The target is a DUF4873 domain-containing protein from Actinomycetota.

Target sequence: MTETMTETYTGPVRVLLTDGAVLTTGQAQLEPDPETGSWRGTLQVLRGTAVAGKALVVDIEIPGGGKGRAQLVPVGEQGDRSYSKVIGLGSRPF

Starting antibody Fv, numbered sequentially along each chain: VH: QVQLVQSGAEVKKPGSSVKVSCKVSGGIFSNLEINWVRQAPGQGLEWMGRILIIWGFSNYAQKFQGRVTITADESTSTAYMELSSLRSEDTAVYYCARDKLRIGLDIWGQGTMVTVSS VL: DIQMTQSPSSLSASVGDRVTITCQASQDISNDLNWYQHKPGKAPNLLISDASKRQTGVPSRFSGSGSGTHFTFTISSLQPEDIATYYCQHGWQSYHPTFGQGTKLEIK

Backbone model:
Amino acid sequence: MTETMTETYTGPVRVLLTDGAVLTTGQAQLEPDPETGSWRGTLQVLRGTAVAGKALVVDIEIPGGGKGRAQLVPVGEQGDRSYSKVIGLGSRPF
Amino acid sequence: QVQLVQSGAEVKKPGSSVKVSCKVSGGIFSNLEINWVRQAPGQGLEWMGRILIIWGFSNYAQKFQGRVTITADESTSTAYMELSSLRSEDTAVYYCARDKLRIGLDIWGQGTMVTVSS
Amino acid sequence: DIQMTQSPSSLSASVGDRVTITCQASQDISNDLNWYQHKPGKAPNLLISDASKRQTGVPSRFSGSGSGTHFTFTISSLQPEDIATYYCQHGWQSYHPTFGQGTKLEIK
């Protein structure tokens, strides 16, 4: 069986409250999640931002305005950066 | 399909270092999280650390902090675990494994036996 | 670190028996708990994620339940090929993942 090419996104994102207010910007690596039919990835933000180190439900927005809702799960900090896993909760933004 | 193939068995003297490789085929290497787990004879599984390859973010179990370094080389699609200041109790099988974003360690390498003896 | 206490450390059962293994976390980990099967000479195999989600290809006789600090893993009808050591493992947030000590399962 031939492996299917999968569309992914790596690049800048905005992290929004669910009411549309921008919390911060960051860098993300995002991919489809075949097991859930949703999407997933990782998020890097600056340490000390409103998002850093917190388990939150947010909207992730890519350039061009695509948005998707996700659960953030913190995994740790290194240097001036904070890292989270991104668990998509619906339509992907990419 | 992602597959993980590890380097071969090693025999080391106390006080030396070992560097185990984990070559990845399939998938997008930079998008992977690679974990390292070992099992000493007669003992259970022990998590050593992980790397989020795209960010170069690594963290380690406290027990190994200062002795373990986990890295990745994008040009060869290979992750590495280096353990220094080896002791006889470091004799174990060392595994690399992929974590699929809180799904757990779903794809494992075949294991690498490291024997530390005088 | 979060400690995972697994019991029993070993057990012996007959083909067809219902087998239950427990795992206790030293603090609340919600449902962030996985179960692995480890057969001699092979790499560990992930069976259950998120306390109860059976992985693709895992037989329906394997199940998991629980949340918070107390988790169970059940084999509803033990088969000869289920001889293995079973491990629980948490991945709770920024805490370092840890494994339980394992449960060695033997067939009478």

Every structure and every effect on binding described here comes from computation, not from experiment.

Round 1 tries heavy-chain R50E, in CDR-H2. This variant's predicted binding is far weaker than that of the starting design. Heavy-chain Arg50 sits close to the target's Lys85, one positive charge beside another, so on paper a glutamate could turn repulsion into attraction. Instead, the variant cannot be placed on the target with any confidence. Heavy-chain Glu33 and Asp99 already form salt bridges with that lysine, and another acid may overload the site with negative charge, though there is no reliable structure to check this against.

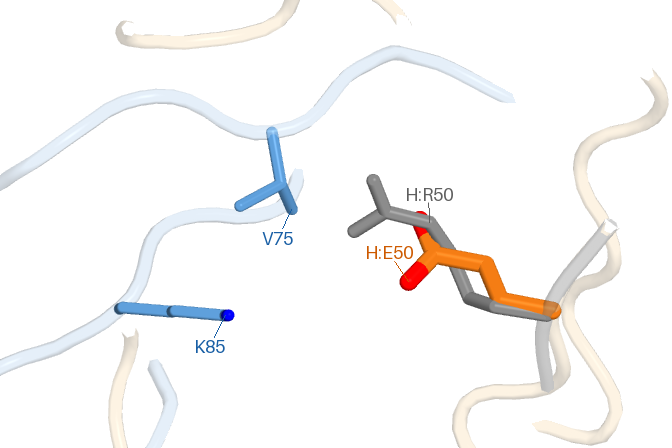
Heavy-chain R50E laid onto the earlier design's pose, with the old side chain in gray, the new one in orange, and target Val75 and Lys85 in blue. Each close-up shows one of several predicted models, with close polar atoms joined by dashes; the description keeps to bonds found in a majority of the models.

Round 2 makes the heavy-chain swap F57L, also in CDR-H2. Against the starting design, the variant loses heavily on predicted affinity. Heavy-chain Phe57 lies against the target's Gly76, Glu77, Gln78 and Tyr83, all in strands, and with leucine no dependable binding mode emerges. Leucine is still hydrophobic, but it is smaller and branched, which suggests that this surface needs the broad, flat face of a ring.

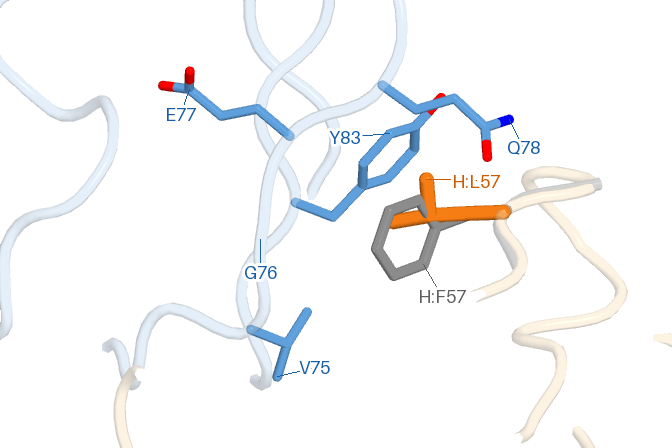
Heavy-chain F57L laid onto the earlier design's pose, with target Val75, Gly76, Glu77, Gln78 and Tyr83.

In round 3, heavy-chain E33Q in CDR-H1 leaves the binder's modelled hold on the target far looser than at the start. Heavy-chain Glu33 forms a salt bridge with target Lys85, whereas the glutamine variant has no trustworthy placement. Glutamine keeps nearly the same size and shape, so the missing negative charge is the likely cause.

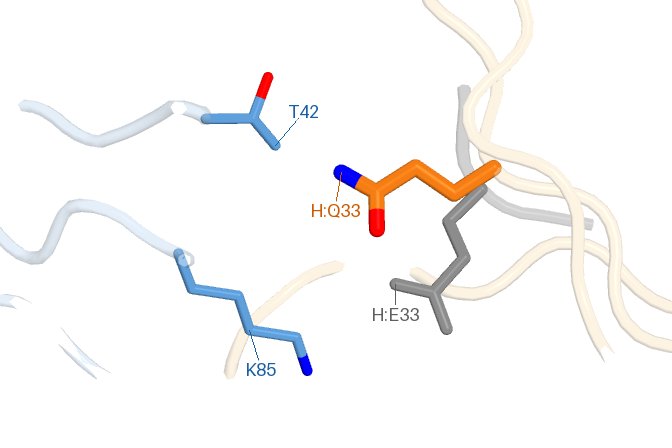
Heavy-chain E33Q, shown with target Thr42 and Lys85.

Round 4 turns to heavy-chain S58Q in CDR-H2. Following this swap, the complex shows poorer computed binding than the starting design. Serine and glutamine both make a backbone hydrogen bond to target Gln78, so the contacts do not explain the loss.

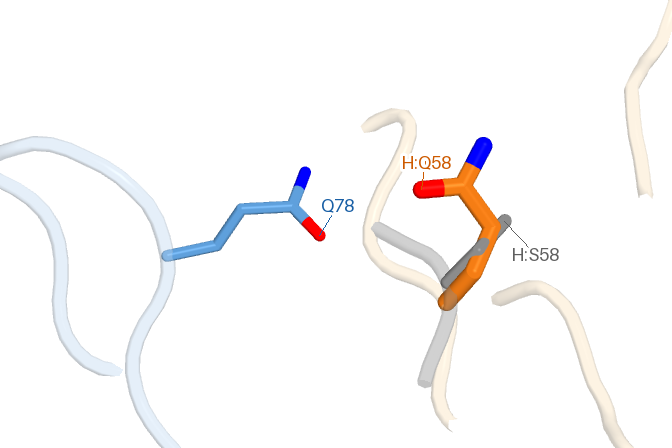
Heavy-chain S58Q, shown with target Gln78.

Round 5 assesses heavy-chain L52M in CDR-H2, and its predicted binding is much weaker than that of the starting design. Heavy-chain Leu52 only grazes target Val75 and Tyr83, yet with methionine the arrangement of the complex becomes uncertain. Such light contact hardly accounts for so large an effect. The branched leucine may help shape the loop that carries heavy-chain Trp55 and Phe57 in a way that flexible methionine cannot.

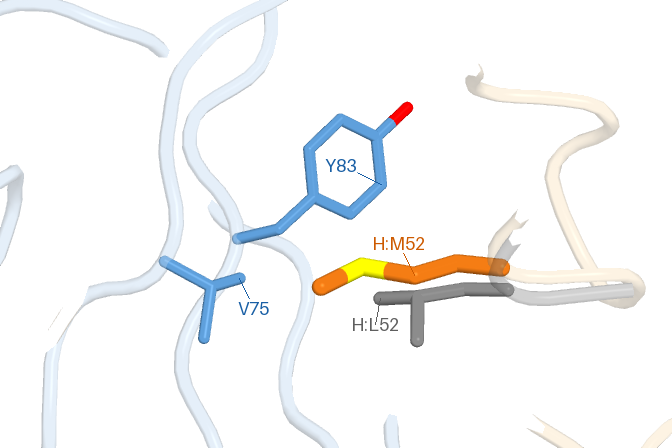
Heavy-chain L52M laid onto the earlier design's pose, with target Val75 and Tyr83.

Round 6 tries heavy-chain R50W. Against the starting design, still the best design so far, it loses on predicted affinity by a wide margin. The like-charge pairing with target Lys85 disappears, the tryptophan rests against target Val75, and heavy-chain Leu52 gains contact with target Thr42. These changes look favorable and leave the result unexplained. Since both an acid and a bulky aromatic fare badly here, the arginine may have a structural role, perhaps balancing the binder's nearby acidic residues.

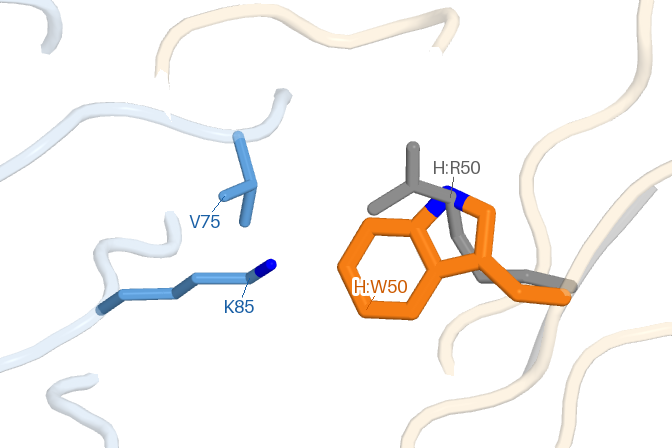
Heavy-chain R50W, shown with target Val75 and Lys85.

In round 7, light-chain Q55R in CDR-L2 leaves the binder's predicted hold tighter than that of the starting design. Light-chain Gln55 only brushes Glu35, in a target loop, while the longer, positively charged arginine forms a salt bridge with it. That pairing is the likely source of the gain. Heavy-chain Leu101 also trades its contact with target Gly41 for one with Ile87. The swap is carried forward.

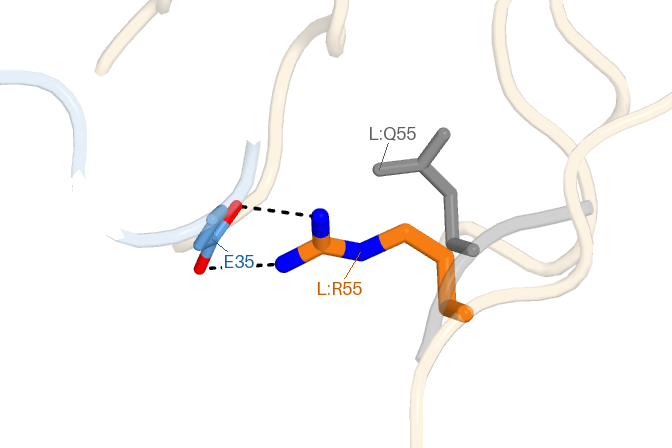
Light-chain Q55R, shown with target Glu35.

Round 8 repeats heavy-chain E33Q, now alongside light-chain Arg55. Following the swap, computed binding is badly impaired relative to the best design so far. The salt bridge to target Lys85 gives way to glancing contact with Thr42 and Lys85. The charge pair gained at target Glu35 apparently cannot stand in for this one.

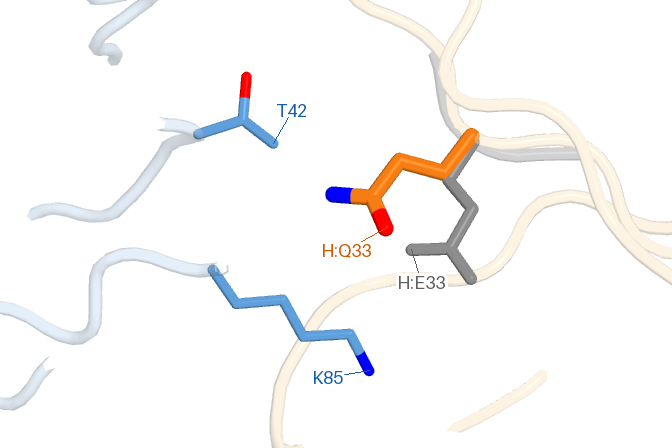
Heavy-chain E33Q, with target Thr42 and Lys85 drawn.

Round 9 assesses light-chain W92Y in CDR-L3, whose predicted binding is stronger than that of the best design so far. Light-chain Trp92 has no consistent contact with the target, whereas the tyrosine settles against Val73 on a target strand. The smaller ring may fit this hydrophobic spot more easily than the bulky indole. Heavy-chain Trp55 loses its packing against target Thr42, but the balance is favorable, and the swap is kept together with light-chain Q55R.

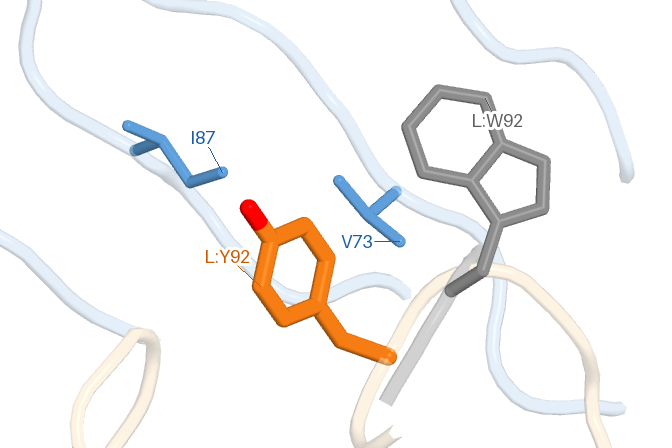
Light-chain W92Y, shown with target Val73 and Ile87.

Round 10 tries heavy-chain F57T. Against the best design so far, the variant loses heavily on expected affinity. Heavy-chain Phe57 by now covers target Val75 as well as Gly76, Glu77, Gln78 and Tyr83. With threonine, the binder finds no convincing position on the target, probably because a short, partly polar side chain cannot span that stretch of strand.

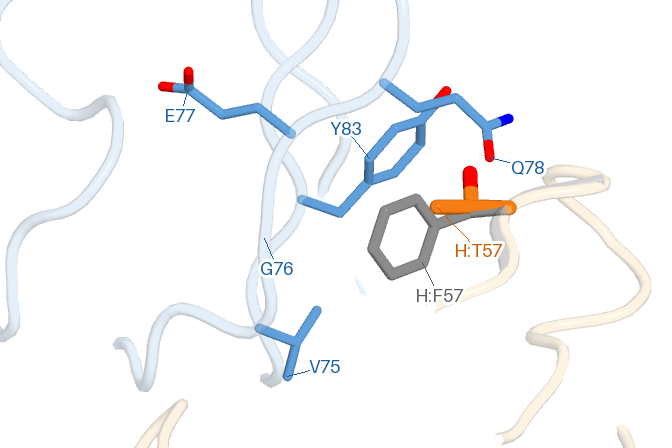
Heavy-chain F57T laid onto the earlier design's pose, with target Val75 through Gln78 and Tyr83.

In round 11, heavy-chain F57N leaves the modelled hold far looser than in the best design so far. The ring's packing along target Val75 to Gln78 and against Tyr83 again gives way to an uncertain complex. Asparagine's amide is planar, but it is small and polar. Taken with leucine and threonine, this suggests that the position needs a side chain that is large, flat and nonpolar all at once.

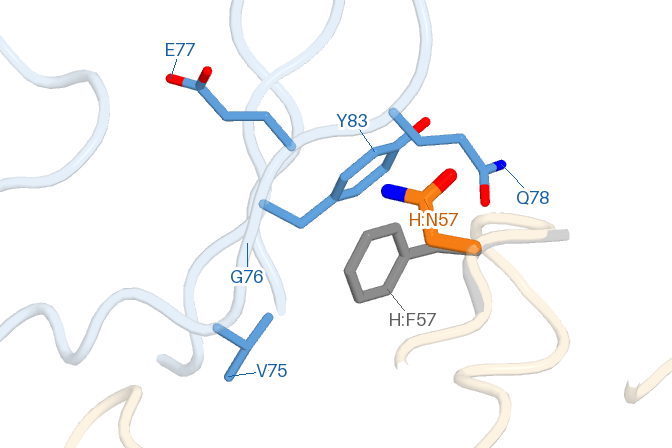
Heavy-chain F57N laid onto the earlier design's pose, with target Val75 through Gln78 and Tyr83.

Round 12 applies heavy-chain E33Q with both light-chain swaps in place. The resulting complex shows much poorer predicted binding than the best design so far. As in round 8, the glutamine merely skims target Thr42 and Lys85, and the salt bridge is gone. The same large loss in each background strengthens the inference that the charge itself matters.

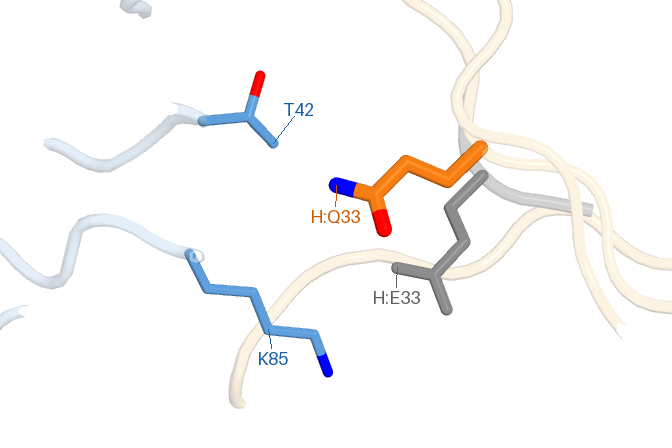
Close-up of heavy-chain E33Q with target Thr42 and Lys85.

Round 13 reassesses heavy-chain S58Q, and its computed binding is far weaker than that of the best design so far, a larger drop than in round 4. The backbone hydrogen bond to target Gln78 persists. Light-chain Ser94 even regains contacts it has in the starting design, a backbone-to-backbone hydrogen bond with target Pro74 and packing against Val75. Again the contacts offer no explanation, although the small serine may suit the local conformation of CDR-H2 better.

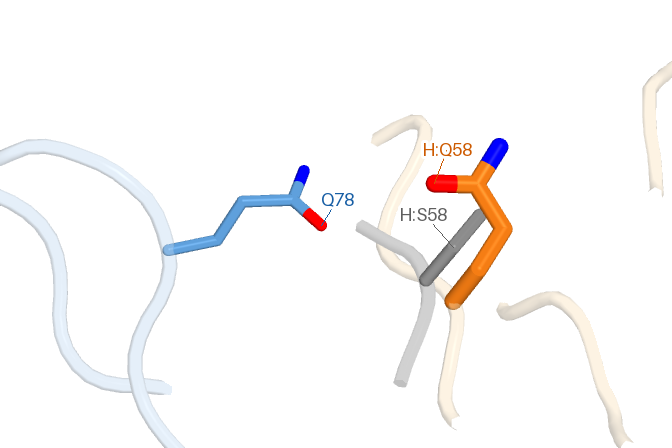
Close-up of heavy-chain S58Q with target Gln78.

Round 14 tries light-chain Y95P in CDR-L3. Against the best design so far, the variant wins on predicted affinity. Light-chain Tyr95 lies against target Pro74, Val75 and Gly76, while the proline keeps only the contact with Val75. A smaller footprint does not itself explain a gain. Proline restricts the backbone and may hold the loop in a suitable shape, while its compact nonpolar ring is a reasonable partner for valine. The swap is carried forward.

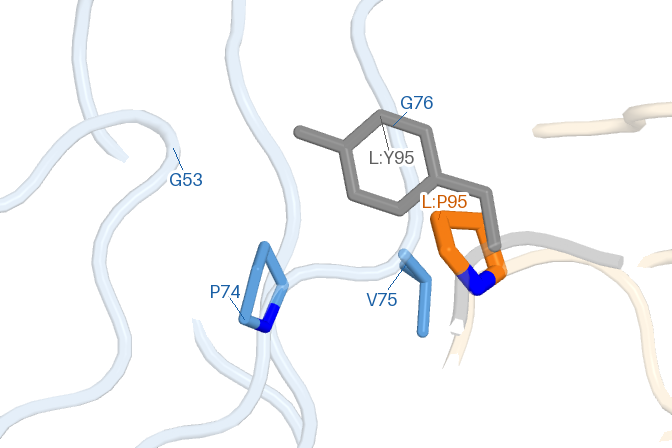
Light-chain Y95P, shown with target Gly53, Pro74, Val75 and Gly76.

In round 15, heavy-chain L52G leaves the predicted hold much looser than in the best design so far. Heavy-chain Leu52 now rests against target Thr42, and the glycine variant yields no reliable complex. Glycine removes the side chain and frees the backbone. Together with the methionine result, this suggests that leucine's particular shape supports the loop and its fit to the target.

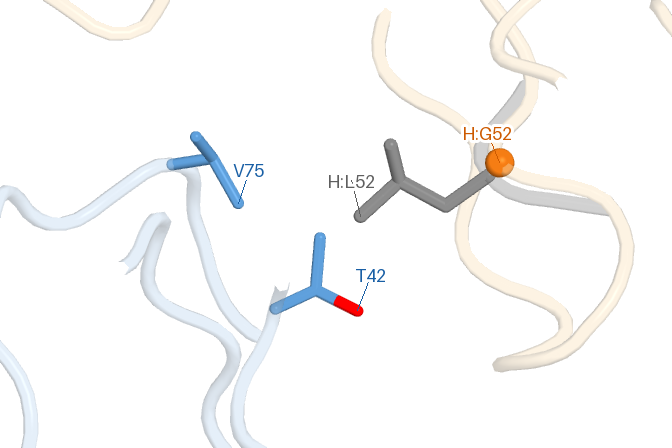
Heavy-chain L52G laid onto the earlier design's pose, with target Thr42 and Val75.

The best design overall is the one from round 14, which carries light-chain Q55R, W92Y and Y95P with an unchanged heavy chain. Its predicted binding is far stronger than that of the starting design, and its interface is modelled with confidence.

Final sequence: VH: QVQLVQSGAEVKKPGSSVKVSCKVSGGIFSNLEINWVRQAPGQGLEWMGRILIIWGFSNYAQKFQGRVTITADESTSTAYMELSSLRSEDTAVYYCARDKLRIGLDIWGQGTMVTVSS VL: DIQMTQSPSSLSASVGDRVTITCQASQDISNDLNWYQHKPGKAPNLLISDASKRRTGVPSRFSGSGSGTHFTFTISSLQPEDIATYYCQHGYQSPHPTFGQGTKLEIK

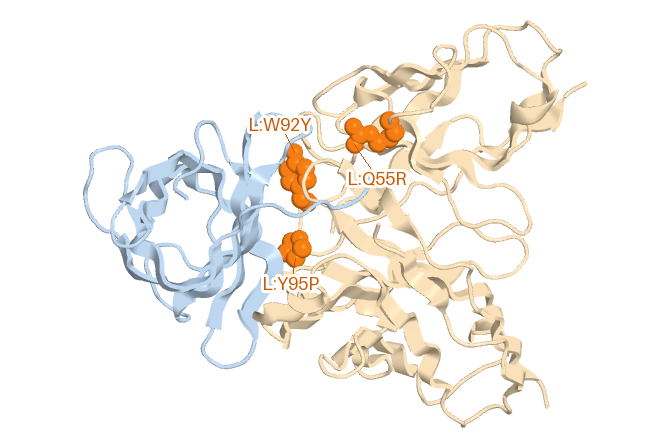
The whole final complex, with the target in pale blue, the binder in pale orange and the side chains that differ from the start as orange spheres.

The predictions favor a binder that covers this target's strands with aromatic and aliphatic side chains, with CDR-H2 carrying much of the interface. Heavy-chain Phe57 spreads its ring over target Val75 to Gln78 and Tyr83, and heavy-chain Leu52 meets target Thr42. Heavy-chain Gly56 and Ser58 make backbone hydrogen bonds to target Gln78. Other contacts appear in the model but are untested by any swap. Heavy-chain Trp55 lies against target Gln27, Ala28, Gln44 and Tyr83 and hydrogen-bonds to Thr42, heavy-chain Asn31 and Ile54 meet target Gln29, and heavy-chain Leu101 sits against target Arg40, Lys85 and Ile87.

The predictions also favor opposite charges facing target Lys85 and Glu35, supplied by heavy-chain Glu33 and Asp99 for the lysine and by light-chain Arg55 for the glutamate. In CDR-L3 they prefer tyrosine to tryptophan at light-chain position 92, where it touches target Val73 when introduced and Ile87 in the final model, and a compact proline at light-chain position 95 against target Val75.

In the heavy chain, they argue against neutralizing Glu33, replacing Phe57 with a smaller nonaromatic residue, exchanging Leu52 for methionine or glycine, and lengthening Ser58 to glutamine. They also favor keeping heavy-chain Arg50 over glutamate or tryptophan, even though it sits beside a like charge on the target.